# A helical minibinder for a type VII secretion target from Actinomyces

The target was a small, mostly helical Actinomyces protein annotated as a type VII secretion target. Its binding site ran along two long helical stretches and took in the loop between them and the N-terminal tail. Leucine, valine and alanine made up much of this surface, with serines, threonines and charged residues alongside.

Target sequence: MSDLSLDPDILNSLAARVDMTADDLDSVTFTSPADLGPSTGAVSGALQKLGSRVTSAASSARSTATSMRSAARQFTDTDEAVAQGAHSIEVGGAGRI

The starting binder had 83 residues, folded into two helices joined by a short loop.

Starting sequence: MSRKEKKMEELRNRGEDLDDEFDEIRKLLEELVDLKDSIKDEEDRRKFTKVIDELKDEYEEYKRFGKKVKDLIDEAIKELEKS

Here is the predicted structure of the unmutated complex.
């Protein structure tokens, strides 16, 4: 039965797992070497750019988790309205499961 | 254009945005490798080579985490396809 209808708990579980993966991405830090002679500044600058991109990727993943949770709420509200309305279940045959 | 279809497209777009971020990270790593080749002092070059090797290991972990997020997005899309 659950395989044939949307389960908002599955969407919320997936969102939580995305957030955990974003935390793993965000927990990795790039340590600048203390002394590379004349190249220290260029290397440190490149590492800072790399860190910014990783932070941006983690933020994008967290926004995705928010979108998954939003979907779970939307379709939970829709399920409640459909149960009250009864009529919409018969249209298109999709509601017979 | 149902509400479910709009949400699925939103999630696909987020997956594509994530791919773009990891491609930019790959390009930055390639630039760092090129910078290593321009370092003349042998001791500095050796120190930088160790940093590059560590970054390559970190990048492989980032690729794995990125793939995991994309797989979770695909699972969410499959769940949304249910009526």

All structures and outcomes described here were computed, and none came from a binding experiment. In each trial, a script mutated the best design so far, called the incumbent.

## Trial 1: F65L, L72K and E75I

Together, F65L, L72K and E75I in the binder's second helix reduced predicted binding. Positions 65 and 75 kept their target partners. Leu72 had rested against target Arg17 and Val18, and lysine also reached Leu14 but placed its positive charge near Arg17. Repulsion was a plausible cause, although the trial did not isolate it. The starting design remained the incumbent.

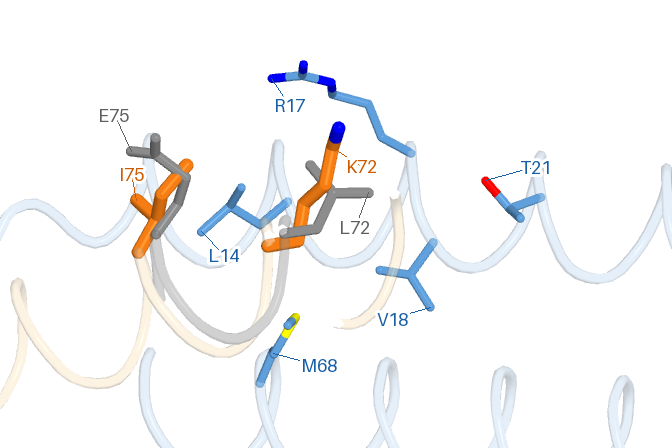
L72K and E75I near target Leu14, Arg17 and Val18, with old side chains gray, new ones orange and target residues blue. Dashes in these pictures mark polar contacts in a single prediction; the text counts only contacts that most of the models share.

## Trial 2: E10D

E10D, in the first helix, improved predicted binding and was carried forward. Aspartate preserved both the charge and the hydrogen bond to target Ser67, using a side chain one methylene shorter. A turn away, binder Arg14 gained a hydrogen bond to target Ser63. The shorter, less flexible acid may have helped organize this polar patch.

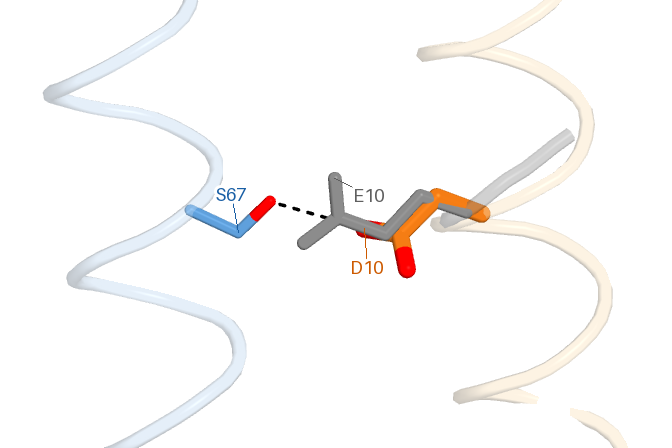
E10D beside target Ser67.

## Trial 3: E79V

Predicted binding was essentially unchanged by E79V, near the end of the second helix. Glutamate had hydrogen-bonded to the backbone of target Asp7 and lain against Leu6, Ile10 and Leu11. Valine kept only Ile10 and Leu11, while binder Ser83 picked up target Leu6. Nonpolar packing may have made up for the missing hydrogen bond. Glu79 stayed.

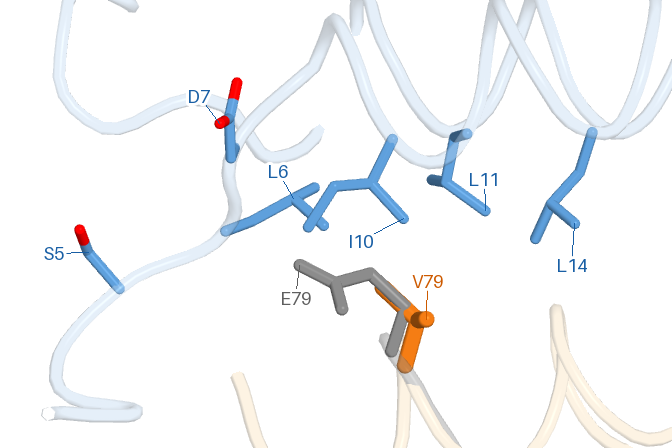
E79V with target Leu6, Asp7, Ile10 and Leu11.

## Trial 4: Y62T

Y62T, midway along the second helix, came out ahead in the prediction and gave a new incumbent. Tyrosine had packed against target Leu25 and Val54, whereas threonine only grazed that patch. Binder Phe22 now reached target Leu25, and binder Glu21 traded its salt bridge with target Arg53 for hydrogen bonds to Ser60 and the Ala57 backbone. Removing the bulky ring may have let the surrounding residues settle against the target.

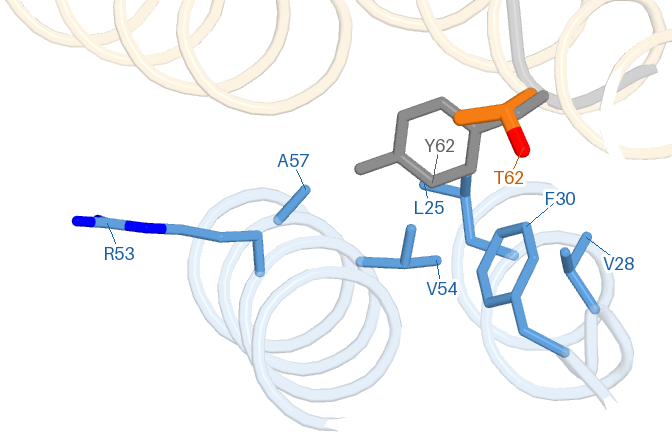
Y62T facing target Leu25, Val28, Phe30 and Val54.

## Trial 5: R3I, K7Y and L55A

The combination of R3I, K7Y and L55A improved predicted binding, and all three were kept. At the start of the first helix, Ile3 retained arginine's contact with target Phe75 and added Gln74. Tyr7 gave up lysine's hydrogen bond to target Ser67 but covered Ser70 and Gln74 as well as Ala71 and Phe75. Uncharged side chains with broad nonpolar surfaces plausibly suited this patch.

In the second helix, Ala55 still met target Phe30 but no longer reached Leu47. Binder Val51 took over that contact, and binder Leu29 reached target Leu50. The gain could not be assigned to any one mutation.

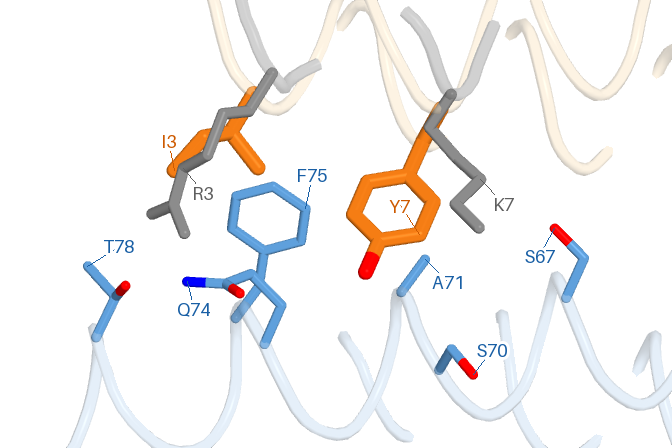
K7Y and R3I near target Ser70, Ala71, Gln74 and Phe75.

## Trial 6: E24D

With E24D in the first helix, predicted binding stayed about level. Glutamate had lain against target Arg53, and the shorter aspartate formed a salt bridge with it. Such charge pairs compete with hydration, which may explain why this one brought no clear benefit. The incumbent kept Glu24.

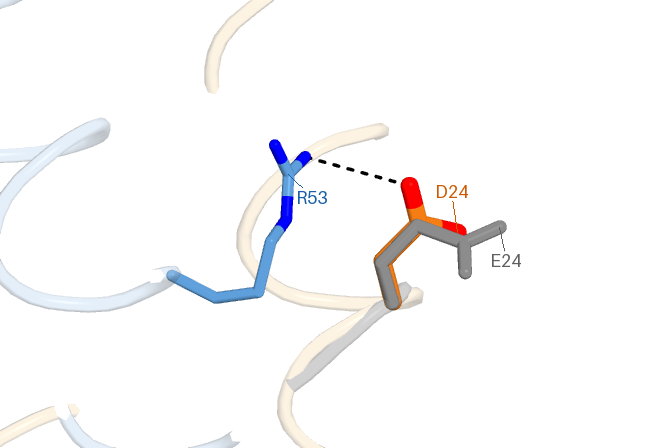
E24D beside target Arg53.

## Trial 7: K4N

K4N, near the binder's N-terminus, made little difference to predicted binding and was not adopted. Asparagine leaned on target Phe75 as lysine had, suggesting that this contact needed neither a long side chain nor a positive charge.

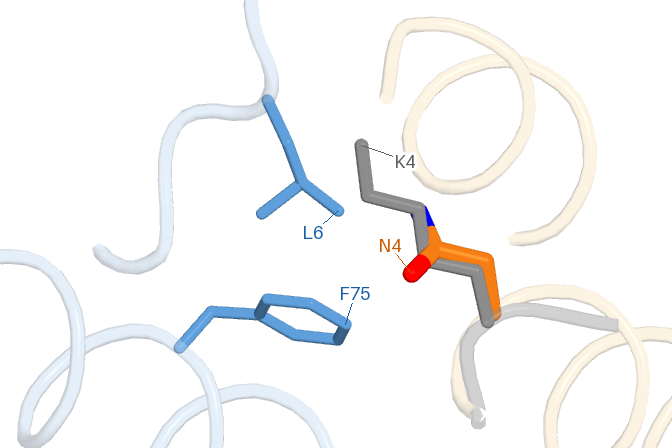
K4N with target Leu6 and Phe75.

## Trial 8: L72I

L72I left predicted binding essentially unchanged, so leucine stayed in the second helix. Isoleucine held on to target Arg17 and Val18 and added Leu14, while binder Glu75 formed a salt bridge with target Arg17. Tolerance of another aliphatic residue was consistent with the suspicion that lysine's charge had hurt in trial 1, without proving it.

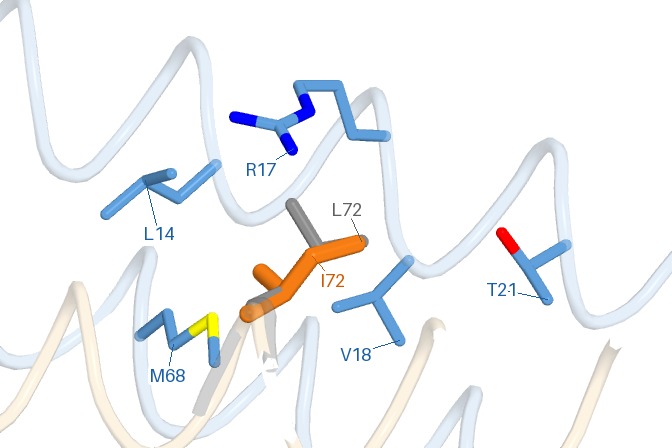
L72I near target Leu14, Arg17 and Val18.

## Trial 9: E79P

E79P came out behind in the prediction and was discarded. Proline met target Ser5 and Leu6 but lost glutamate's backbone hydrogen bond to Asp7 and its packing against Ile10 and Leu11. Nearby, binder Ala76 and Leu80 let go of target Met68 and Leu11, respectively. Valine had been tolerated without that hydrogen bond, so the likelier cause was that proline, which lacks an amide hydrogen, distorted the helix end and its packing.

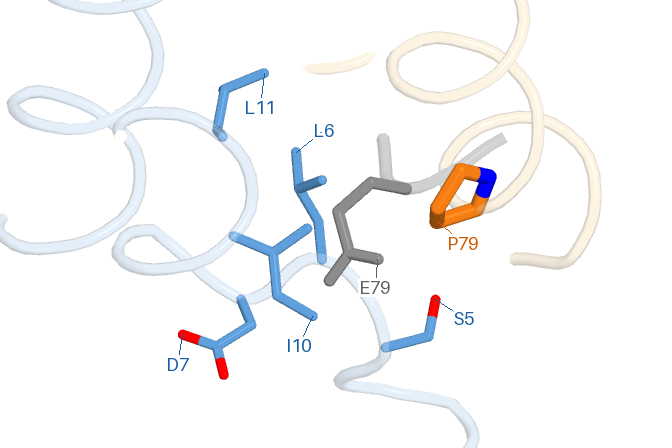
E79P with target Ser5, Leu6, Asp7, Ile10 and Leu11.

## Trial 10: F65M

F65M, in the second helix, ran level with the incumbent in the prediction. Methionine covered the same target residues as phenylalanine: Thr21, Asp24, Leu25 and Val28. A flexible hydrophobic chain could apparently stand in for the ring, but Phe65 was retained.

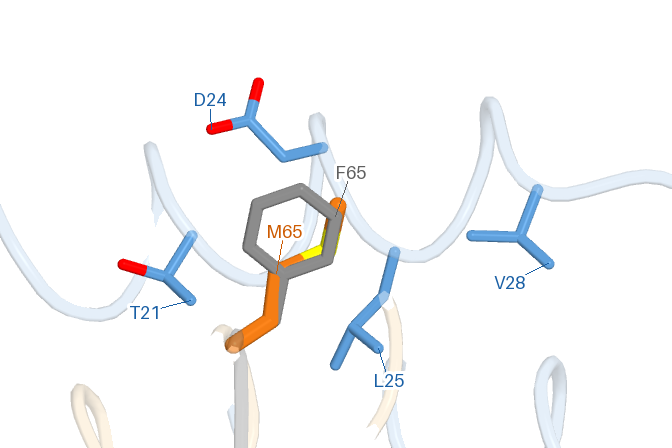
F65M facing target Thr21, Asp24, Leu25 and Val28.

## Trial 11: F65Y

F65Y had no clear effect on predicted binding and was set aside. Tyrosine occupied the same target patch, from Thr21 to Val28, and its hydroxyl found no hydrogen-bonding partner there. As with methionine, nonpolar coverage seemed to matter more than the exact side chain.

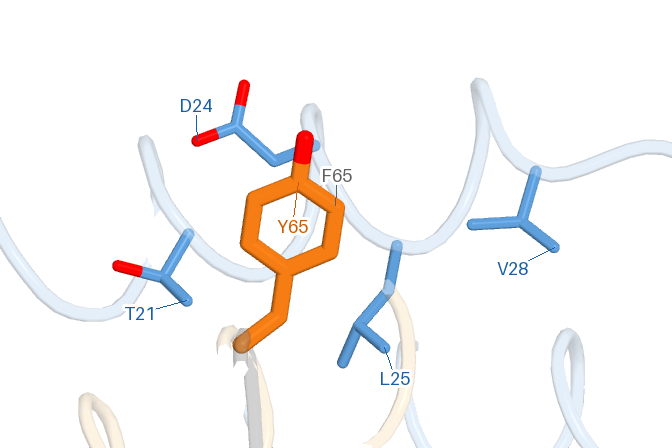
F65Y beside target Thr21, Asp24, Leu25 and Val28.

## Trial 12: K82Q

Predicted binding was about the same after K82Q in the binder's C-terminal tail. Lysine had stretched along target Asp3 through Leu6, whereas glutamine only brushed Leu4, leaving binder Ser83 to meet target Leu6. These contacts between chain ends, which are often mobile, probably contributed little. Lys82 remained.

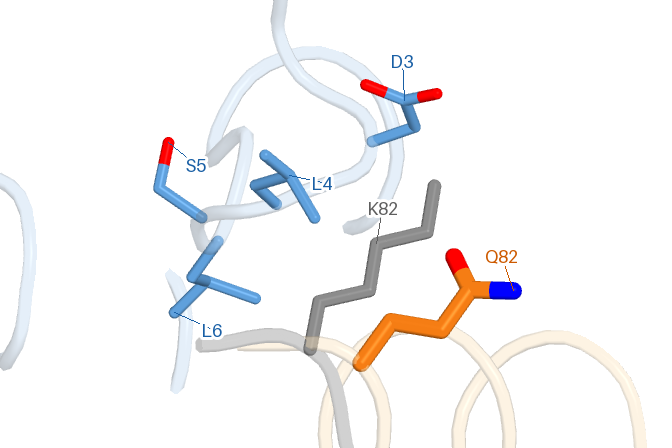
K82Q alongside target Asp3, Leu4, Ser5 and Leu6.

## Trial 13: L11F

L11F, in the first helix, neither improved nor reduced predicted binding appreciably and was not kept. Leucine had made only glancing contact with target Thr64, Ser67 and Met68, while the larger ring settled against the latter two. Neighbouring binder Arg14 lost its packing on target Ser67, and contacts also dropped away near the binder's C-terminus, so gains and losses may have cancelled.

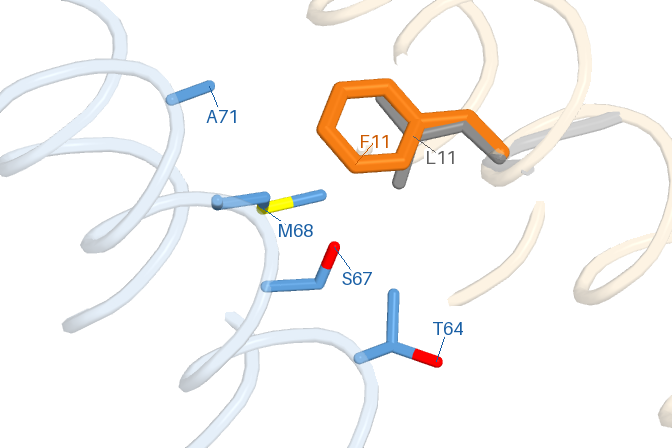
L11F near target Thr64, Ser67 and Met68.

## Trial 14: E21A

E21A left predicted binding much as it was. In the middle of the first helix, glutamate had hydrogen-bonded to target Ser60 and the Ala57 backbone, whereas alanine made no lasting contact. Those bonds may have been worth little after the cost of shedding water, or a new salt bridge from binder Glu24 to target Arg53 may have compensated. Glu21 stayed.

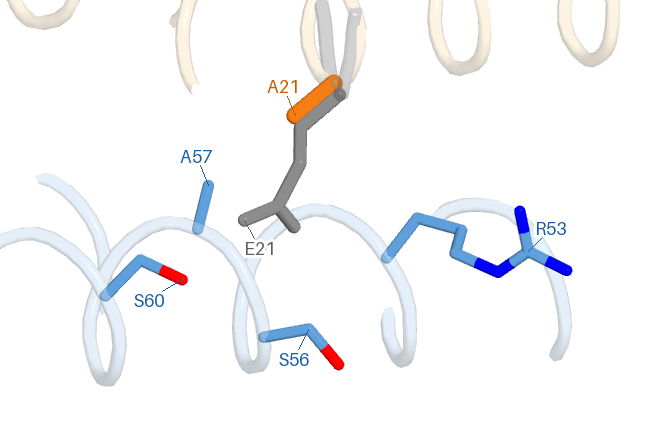
E21A with target Arg53, Ser56, Ala57 and Ser60.

## Trial 15: D44N, Y59F and E75L

The second-helix mutations D44N, Y59F and E75L together matched the incumbent in the prediction, and none was carried forward. Asn44 kept aspartate's contact with target Leu36 and added a hydrogen bond to its backbone, plausibly because an amide can donate one. Position 59 lost its faint contact with target Phe30, and Leu75 rested on target Leu14 as glutamate had. The extra bond gave no evident advantage in this combination.

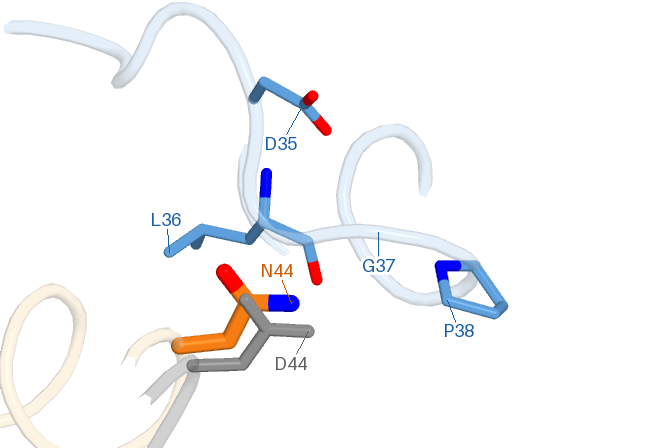
D44N beside target Asp35, Leu36, Gly37 and Pro38.

## Trial 16: E58Q

E58Q did not noticeably shift predicted binding. Glutamine preserved the second helix's packing against target Val28 and Phe30 and added a hydrogen bond to the Thr29 backbone. The methylene groups common to both side chains may have mattered more to this loop than their tips. The incumbent kept Glu58.

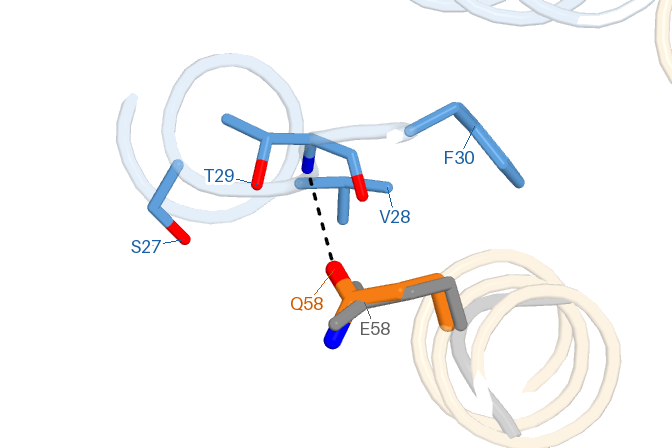
E58Q along target Val28, Thr29 and Phe30.

## Trial 17: Y7W, L29S and A55E

With Y7W, L29S and A55E combined, predicted binding was roughly unchanged, and the incumbent stood. Tryptophan covered much of tyrosine's patch, reached target Ser67 and hydrogen-bonded to Gln74. The small Ser29 nearly lost touch with target Leu50, while the longer Glu55 reached that residue in addition to Phe30. Opposing effects were possible but could not be separated.

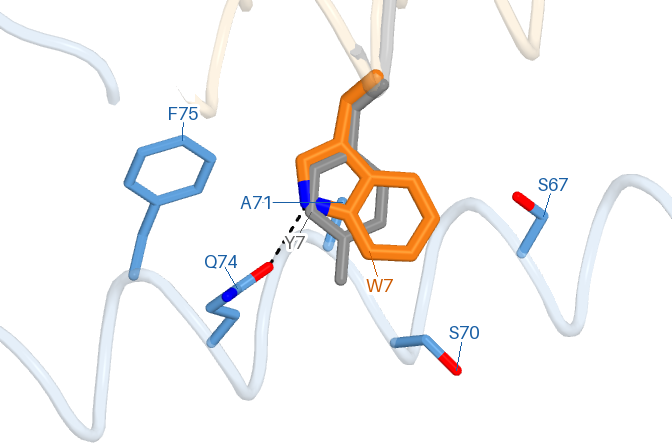
Y7W near target Ser67, Ser70, Ala71, Gln74 and Phe75.

## Trial 18: T62I

T62I came out about even in the prediction, so threonine stayed. Isoleucine packed against target Leu25, Val28, Phe30 and Val54, a patch threonine had only skimmed, but binder Phe65 lost target Val28 and binder Leu29 lost target Leu50. The similar results for both β-branched residues suggested that trial 4 owed more to removing tyrosine's bulk than to threonine's polarity.

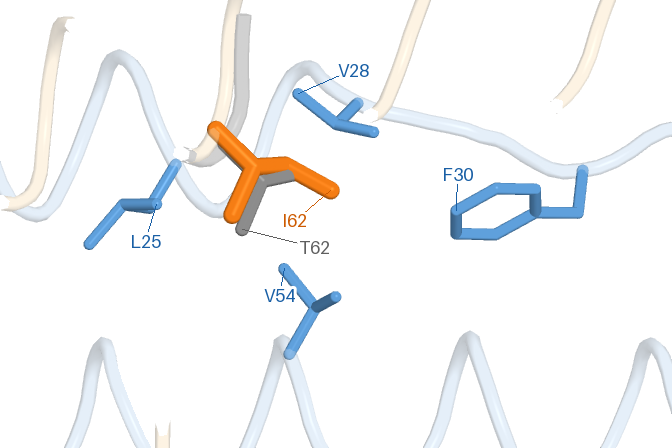
T62I facing target Leu25, Val28, Phe30 and Val54.

## Trial 19: L29F, E58K and K82E

L29F, E58K and K82E together left predicted binding essentially unchanged and were not adopted. Phe29 met target Leu50 as leucine had, and Lys58 kept target Val28 and Phe30 despite the reversed charge. Glu82 had no stable hold on the target's N-terminal tail. The result agreed with the tolerance already seen at binder positions 58 and 82.

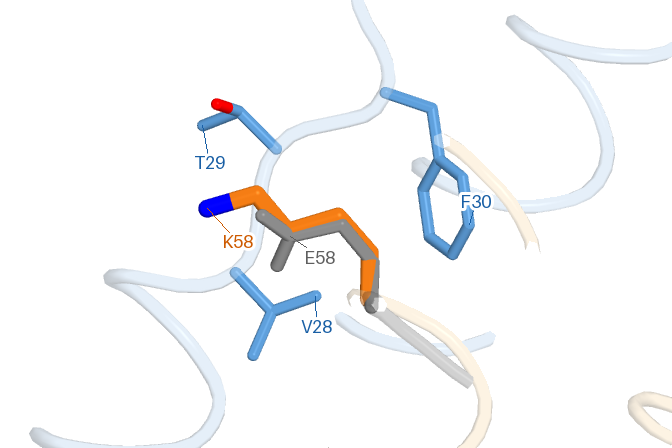
E58K beside target Val28, Thr29 and Phe30.

## The resulting design

The best design overall was the one from trial 5, carrying R3I, K7Y, E10D, L55A and Y62T. It came out far ahead of the start in the prediction, and its interface was modelled with confidence.

Final sequence: MSIKEKYMEDLRNRGEDLDDEFDEIRKLLEELVDLKDSIKDEEDRRKFTKVIDEAKDEYEETKRFGKKVKDLIDEAIKELEKS

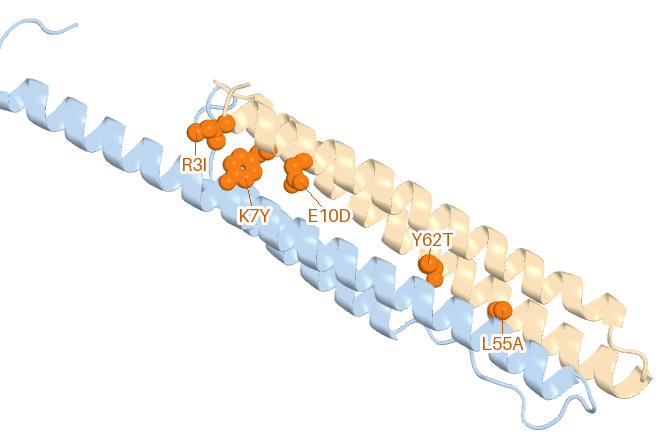
The whole final complex, with the target pale blue, the binder pale orange and side chains that differ from the start as orange spheres.

## What this target wants from a binder

The modelled interface rested on a long hydrophobic seam. Binder Ile25, Leu28, Leu32, Leu35, Phe48 and Val51 covered the target from Pro33 to Val54, although their importance was never tested by mutation. Further along, the predictions accepted phenylalanine, methionine or tyrosine at binder position 65, and leucine or isoleucine at 72.

The predictions favored aspartate at binder position 10, facing target Ser67, and a compact threonine or isoleucine at 62. They also favored, as a set, isoleucine at 3 and tyrosine at 7 around target Phe75, with alanine at 55 against target Phe30. Binder positions 4, 21, 24, 58 and 82 tolerated the changes tried, and an added hydrogen bond or salt bridge did not reliably improve predicted binding.

The predictions argued against tyrosine at binder position 62, proline at 79, where glutamate and valine both served, and, less certainly, a positive charge at 72 beside target Arg17.